# Reshaping a minibinder for a ribosomal protein domain

The starting design was a helical minibinder of 78 residues, resting its second and third helices against a ribosomal protein eL8/eL30/eS12/Gadd45 domain-containing protein from Eubacteriales. All structures and binding effects described here were computed, and none is an experimental result.

Target sequence: MTEETASKVAGFLGLCTRAGQLISGQEACVGAIRGGQASLAFLDEGASENTRKRLKDACRSHNVPLYGMPPGRIGRAVGKDGRMAVCIASGSMAQRLVELLQAEISMNQESPVLHPTEK

Starting binder: QSLEEEFDELYDDVEDRLDDLPDSEEGKKIKKEFRETIDDAKDYFEEAKKSGDADFPNQAQIIMEALNVVRSKIAAAQ

Here is the predicted structure of the unmutated complex.
């Protein structure tokens, strides 16, 4: 993810938080993804292998796109320093953010941590 | 018509609905919470517009969806 894209995403994560559409924390995110309540996830690139594996496995199993963010950006964006994992509640904000990310990544030839079709 | 006109109309509609919430302790909490949200949405809209990014239409749509979510939450609180 480019720095420009990361800045846009960080802004939108803040907005999702204020609109009550953000779910934060590894356990909460995995539960929401498994329950069909979240449809987009983000992971700090500095996250531990265990955190990465758990979130990646849940996203893969439920076809939820997962994107990596530069270290520290998620925590600053959501006002919780050190937060490694967040996801966006299923709905119109998540859908449009996925569309934006897919367009940005295609143009910049970036790869997500887990693309929905990477099973 | 234009994305700016659409945003302004949606913003004004949401602000009016927010102001119509009852003057109770619950209504005051909801007004404060969502006032901050719509203020941030306006700031992000203006920043995206100033950037001149070709991606502005997509960014504007996400920001307007946040206002739609707020409007739905206001309706549910009534």
């Amino acid at each position: 993810m480019t720095e420009e894209t990361a800045s846009k995403v960080a802004g939108f994560l803040g907005l999702c938080t204020r609109a009550g559409q953000l779910i934060s924390g590894q356990e909460a995110c995995v539960g929401a993804i498994r329950g069909g309540q979240a449809s987009l996830a983000f992971l700090d690139e500095g996250a531990s292998e265990n955190t990465r594996k758990r979130l990646k496995d849940a996203c893969r199993s439920h076809n939820v796109p997962l994107y990596g963010m530069p270290p520290g950006r998620i925590g600053r964006a959501v006002g919780k320093d050190g937060r490694m994992a967040v996801c966006i509640a299923s709905g119109s904000m998540a859908q449009r953010l996925v569309e934006l990310l897919q367009a940005e990544i295609s143009m910049n030839q970036e790869s997500p941590v887990l693309h929905p079709t990477e099973k | 018509q234009s994305l700016e006109e659409e945003f302004d109309e949606l913003y004004d509609d949401v602000e009016d609905r927010l102001d119509d919430l009852p003057d109770s302790e619950e209504g005051k909490k909801i007004k404060k919470e969502f006032r901050e949200t719509i203020d941030d949405a306006k700031d992000y809209f203006e920043e995206a517009k100033k950037s001149g990014d070709a991606d502005f239409p997509n960014q504007a749509q996400i920001i307007m969806e946040a206002l739609n979510v707020v409007r739905s939450k206001i309706a549910a609180a009534q």

On binder helix 2, T37 and D40 met target R18, while Y44 lay against target G11 and L15. Helix 3 set I62 among target F12, R96, L97 and L100, with A66 and V69 touching target M93 and E65 reaching target S92 and R96. In the loop between these helices, D53 and D55 formed salt bridges with target K8. Each round swapped residues in the template, meaning the best binder so far.

Round 1. Y44W, on helix 2, was predicted to be harmful. Tyrosine had packed against target G11 and L15 and hydrogen-bonded to the G11 backbone. Tryptophan lay across target K8, G11 and F12, losing both that bond and L15. Its larger ring may have fitted this patch less well.

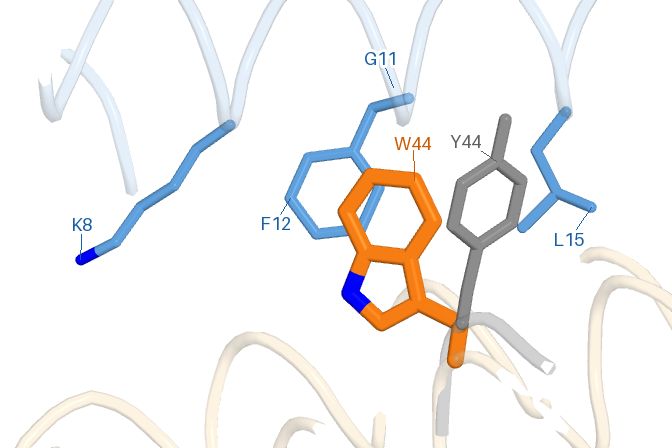
Y44W beside target K8, G11, F12 and L15, with the old side chain in gray, the new one in orange and target residues in blue. These views use one predicted model apiece and draw its polar contacts as dashes; only those that persist from model to model count as bonds in the text.

Round 2. E36K, T37N, Y44V and Q59D together gave a far poorer predicted binder. The variant could not be placed reliably, so its contacts were unknown. Lysine near target R18 may have been repelled, and valine may have been too short to cover target G11 and L15, but no single swap could be blamed.

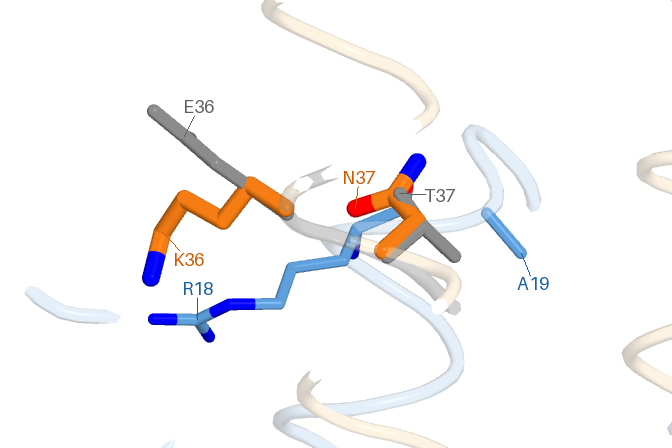
T37N and E36K near target R18 and A19, with the variant laid onto the template's pose.

Round 3. Pairing D55E in the loop with E65H on helix 3 was predicted to be harmful. The original acids had formed salt bridges with target K8 and R96, respectively. Glutamate kept the first charge and histidine removed the second, but with the new pose uncertain, the cause stayed open.

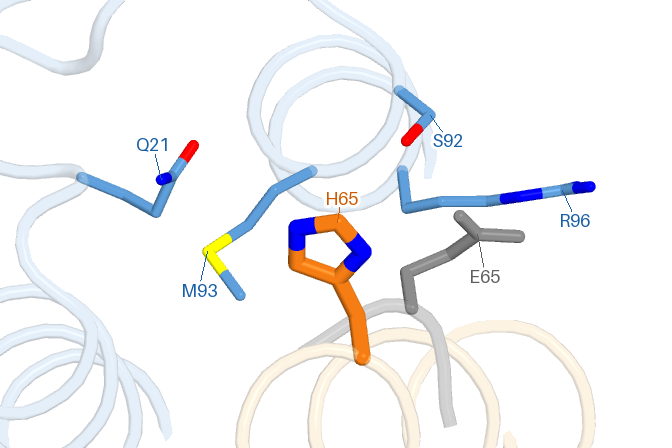
E65H with target Q21, S92, M93 and R96.

Round 4. E36L made a better predicted binder, which became the template. This helix 2 glutamate had only grazed target R18, despite their opposite charges, whereas leucine packed against it. Arginine has a hydrocarbon stretch below its charged tip, which may explain why a nonpolar neighbor suited it.

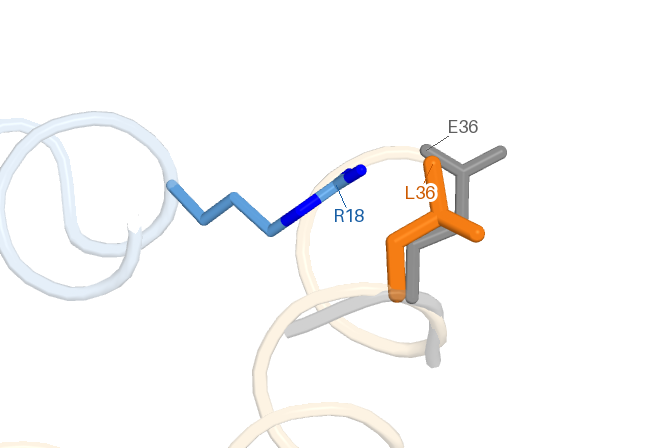
E36L next to target R18.

Round 5. The combination of D40N, Q61M, I62L and A66Q was predicted to be very harmful, and no dependable pose emerged. It removed the charge facing target R18 and altered three contacts along helix 3. Glutamine may have crowded the spot where alanine met target L15 and M93, though that swap was never isolated.

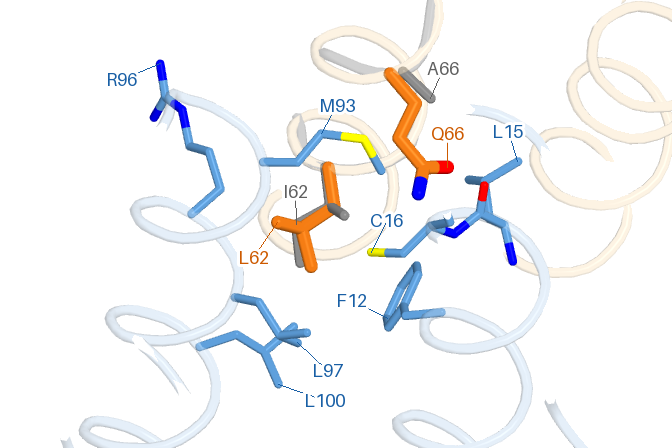
I62L and A66Q laid onto the template's pose, near target F12, L15, M93, L97 and L100.

Round 6. Y44L was predicted to be helpful and was carried forward. Leucine gave up the hydrogen bond to the target backbone but kept the packing against target G11 and L15, and binder D40 and I63 also settled against L15. Since tryptophan and leucine both lost the bond, with opposite outcomes, fit probably mattered more here than hydrogen bonding.

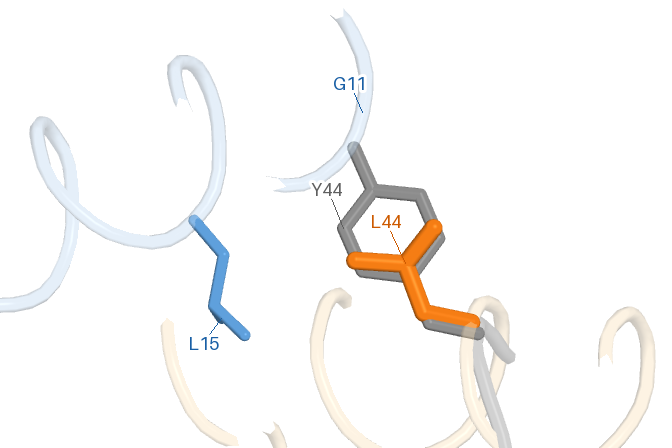
Y44L against target G11 and L15.

Round 7. E65D was predicted to be harmless, with no clear gain, so the template stayed as it was. Both acids hydrogen-bonded to target S92. The shorter aspartate traded contact with target M93 for packing and a salt bridge with target R96, an exchange that seemed to come out even.

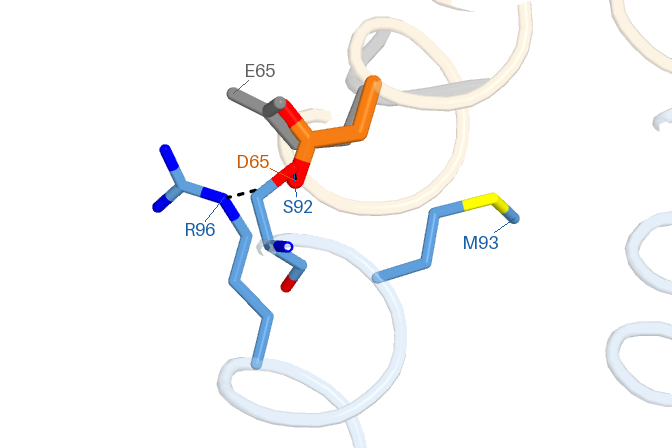
E65D among target S92, M93 and R96.

Round 8. E65D together with V69I produced a better predicted binder, and both swaps entered the template. Aspartate again paired with target R96, while isoleucine touched target Q21 and M93, as valine had. Binder D40 lost its contact with target L15. Because E65D alone had been neutral, the gain pointed to V69I, alone or in concert with it. The extra carbon perhaps filled the space more snugly.

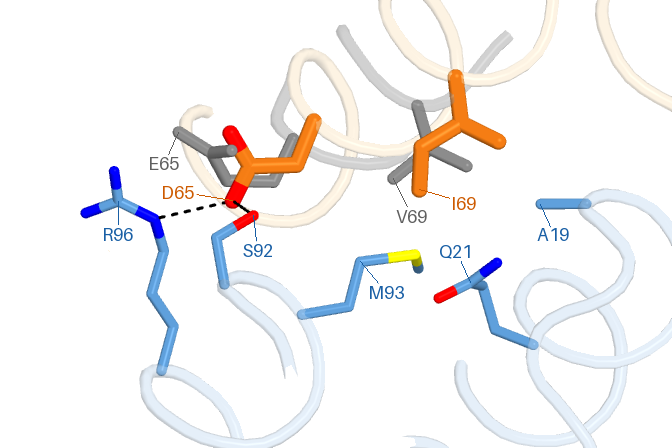
E65D and V69I with target A19, Q21, S92, M93 and R96.

Round 9. L36M left predicted binding about the same and was not kept. Methionine rested against target R18 just as leucine had, suggesting that either nonpolar side chain could do this job.

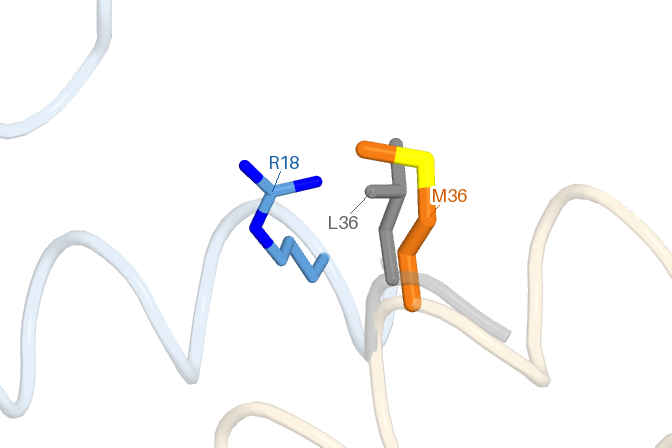
L36M beside target R18.

Round 10. With I62M, the design became a far poorer predicted binder. Methionine kept isoleucine's contacts with target F12, R96 and L97 and added M93. Binder N58 and Q59 gained contacts too, but L36 left target R18 and D55 lost its salt bridge to target K8. These mixed changes did not readily explain so large a drop. The hydrophobic center of the site may have needed isoleucine's stiffer, branched shape.

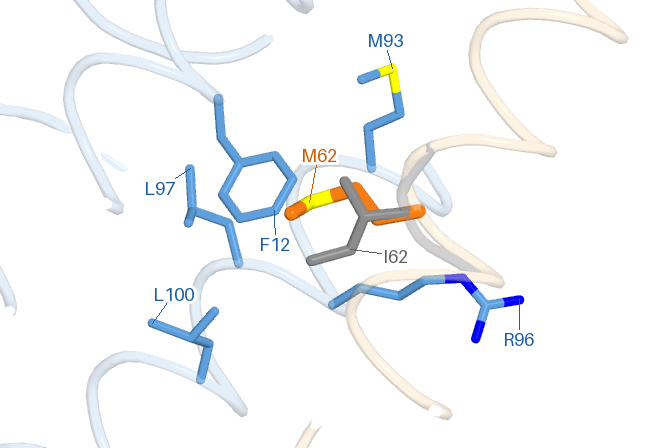
I62M among target F12, M93, R96, L97 and L100.

Round 11. D40F, on helix 2, was predicted to be very harmful. Aspartate had packed against target R18 and formed a salt bridge with it. The variant adopted a different pose, with phenylalanine against target A19, Q21, M93 and L97. The large nonpolar ring may have favored that patch at the expense of the original arrangement.

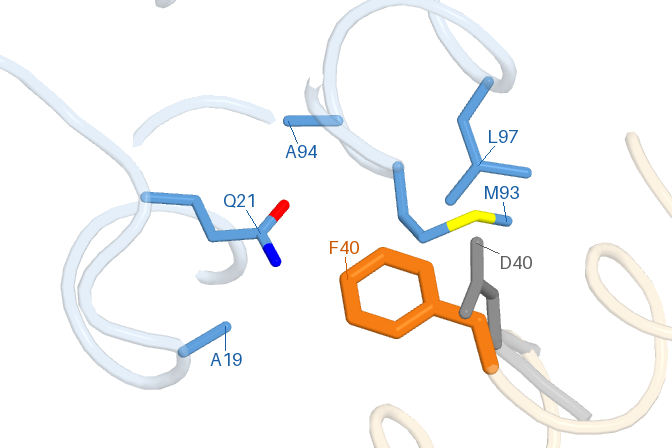
D40F near target A19, Q21, M93, A94 and L97, with the old binder laid onto the new pose.

Round 12. Q59N gave a poorer predicted binder. From helix 3, glutamine had spanned target K8 and F12, but asparagine, one carbon shorter, reached only F12. A hydrogen bond gained between binder Q61 and target R96 apparently did not make up for the lost reach.

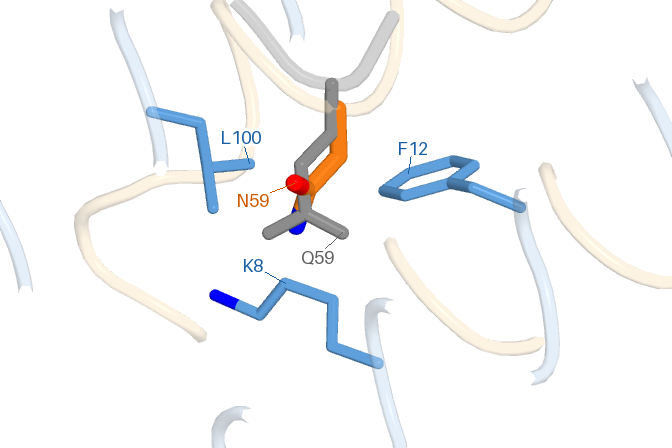
Q59N with target K8, F12 and L100.

Round 13. D40H was predicted to be harmless, though it was not adopted. Histidine lost the salt bridge to target R18 but packed against R18 and L15 and hydrogen-bonded to the target's G11 backbone. Binder L36 slipped off R18. The salt bridge therefore seemed replaceable, and unlike phenylalanine, this ring offered a polar contact in exchange.

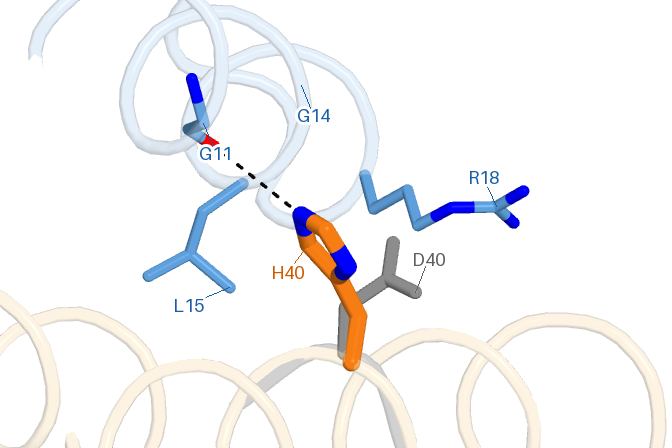
D40H beside target G11, G14, L15 and R18.

Round 14. D65W yielded a far poorer predicted binder. Tryptophan lay against target Q21 and M93, abandoning aspartate's hydrogen bond to target S92 and salt bridge to target R96. Binder A66 and I69 both lost contact with M93, so the bulky ring probably displaced useful packing as well.

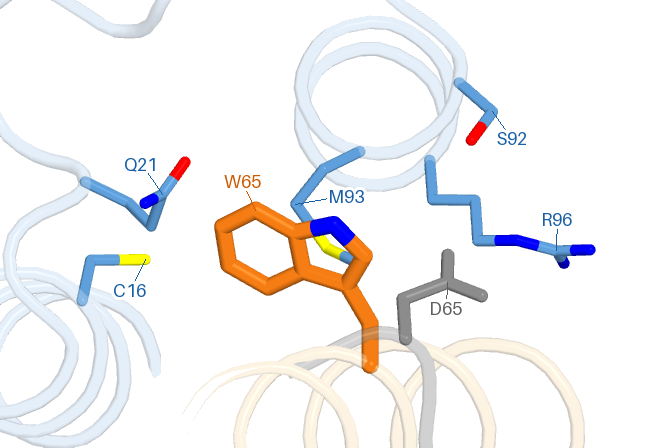
D65W among target C16, Q21, S92, M93 and R96.

Round 15. The loop swap D55T was predicted to be helpful and joined the template. Aspartate had paired with target K8 but also sat near the like charge of target E104. Threonine hydrogen-bonded to E104 and packed against it and target L100. Binder N58, Q59 and I62 all gained contact with L100, while I63 lost target L15. Relieving the repulsion and covering L100 plausibly outweighed the lost salt bridge.

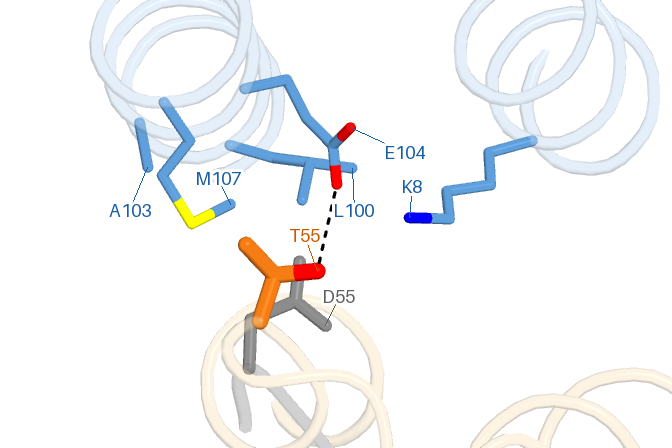
D55T with target K8, L100, A103, E104 and M107.

Round 16. A54S, also in the loop, was predicted to be harmless and was left behind. Alanine and serine each only brushed target M107, so the added hydroxyl probably had little to work with.

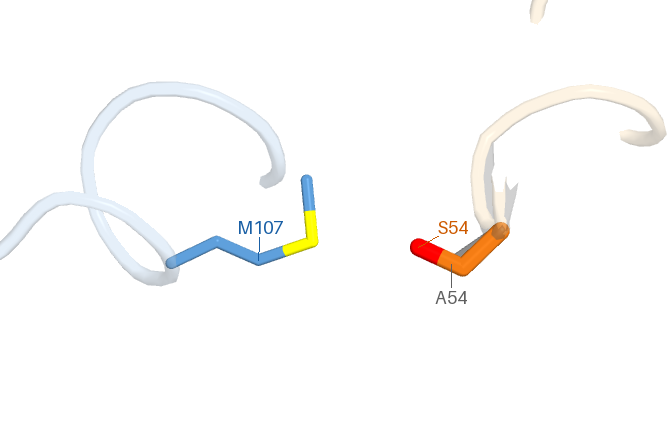
A54S near target M107.

Round 17. I63V made neither a better nor a poorer predicted binder, and the template kept isoleucine. This helix 3 residue had packed against target F12, whereas valine only skimmed F12 and L15. That contact seemed to contribute little.

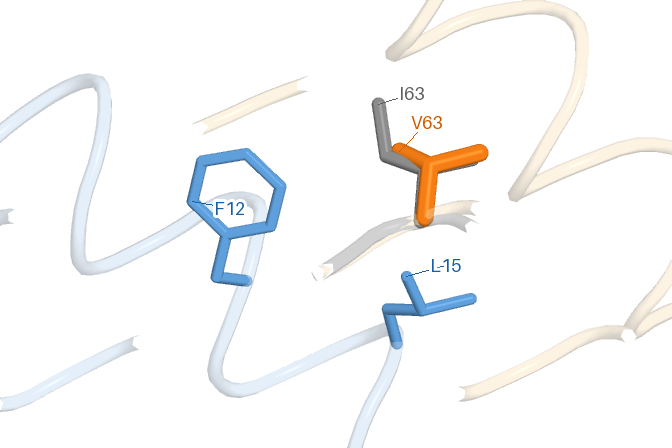
I63V beside target F12 and L15.

Round 18. L18V, T37V, D53S and N58I were jointly predicted to be helpful, and all were kept. Binder position 18, on helix 1, had no consistent target contact before or after. V37 still packed against target R18 but lost threonine's hydrogen bond to its backbone. S53 replaced a salt bridge to target K8 with a hydrogen bond and removed a negative charge near target E4 and E104. I58 extended asparagine's contact with target L100 to include E99. Elsewhere, binder D40 gained a hydrogen bond to the target's L15 backbone, and L36 left target R18. Less repulsion and broader packing were plausible causes, but the swaps' shares could not be separated.

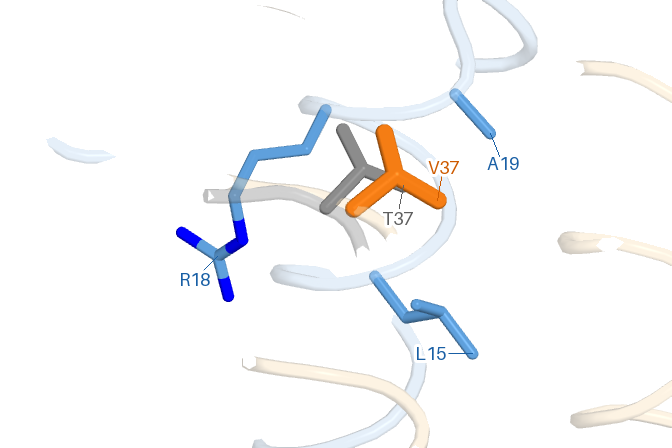
T37V with target L15, R18 and A19.

That last template was the best design overall and a far better predicted binder than the start, with a confidently modelled interface. It carried L18V, E36L, T37V, Y44L, D53S, D55T, N58I, E65D and V69I.

Final binder: QSLEEEFDELYDDVEDRVDDLPDSEEGKKIKKEFRLVIDDAKDLFEEAKKSGSATFPIQAQIIMDALNIVRSKIAAAQ

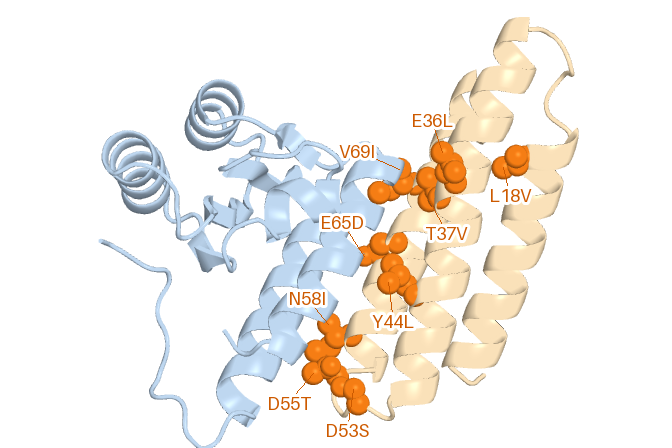
The whole final complex, with the target in pale blue, the binder in pale orange and side chains that differ from the start as orange spheres.

For this target, the predictions favored a nonpolar center built from small and medium side chains. Binder I62 sat among target F12, R96, L97 and L100, L44 covered target G11, F12 and L15, A66 fitted against target L15 and M93, and I69 met target Q21 and M93. Around that center, they favored an acid at binder position 65 facing target S92 and R96, glutamine over asparagine at 59, and aspartate or histidine at 40 beside target R18. Leucine or methionine suited binder position 36, although its contact with R18 came and went.

In and near the loop, the predictions favored neutral side chains, most clearly threonine at 55 beside target L100 and E104. Binder S53 and I58 were supported only as part of a group. The single swaps to avoid were tryptophan at 44 or 65, phenylalanine at 40, methionine at 62 and asparagine at 59. Several of these touched new target residues yet lowered predicted binding, which suggested that an added contact was worth having only when it left the surrounding fit intact.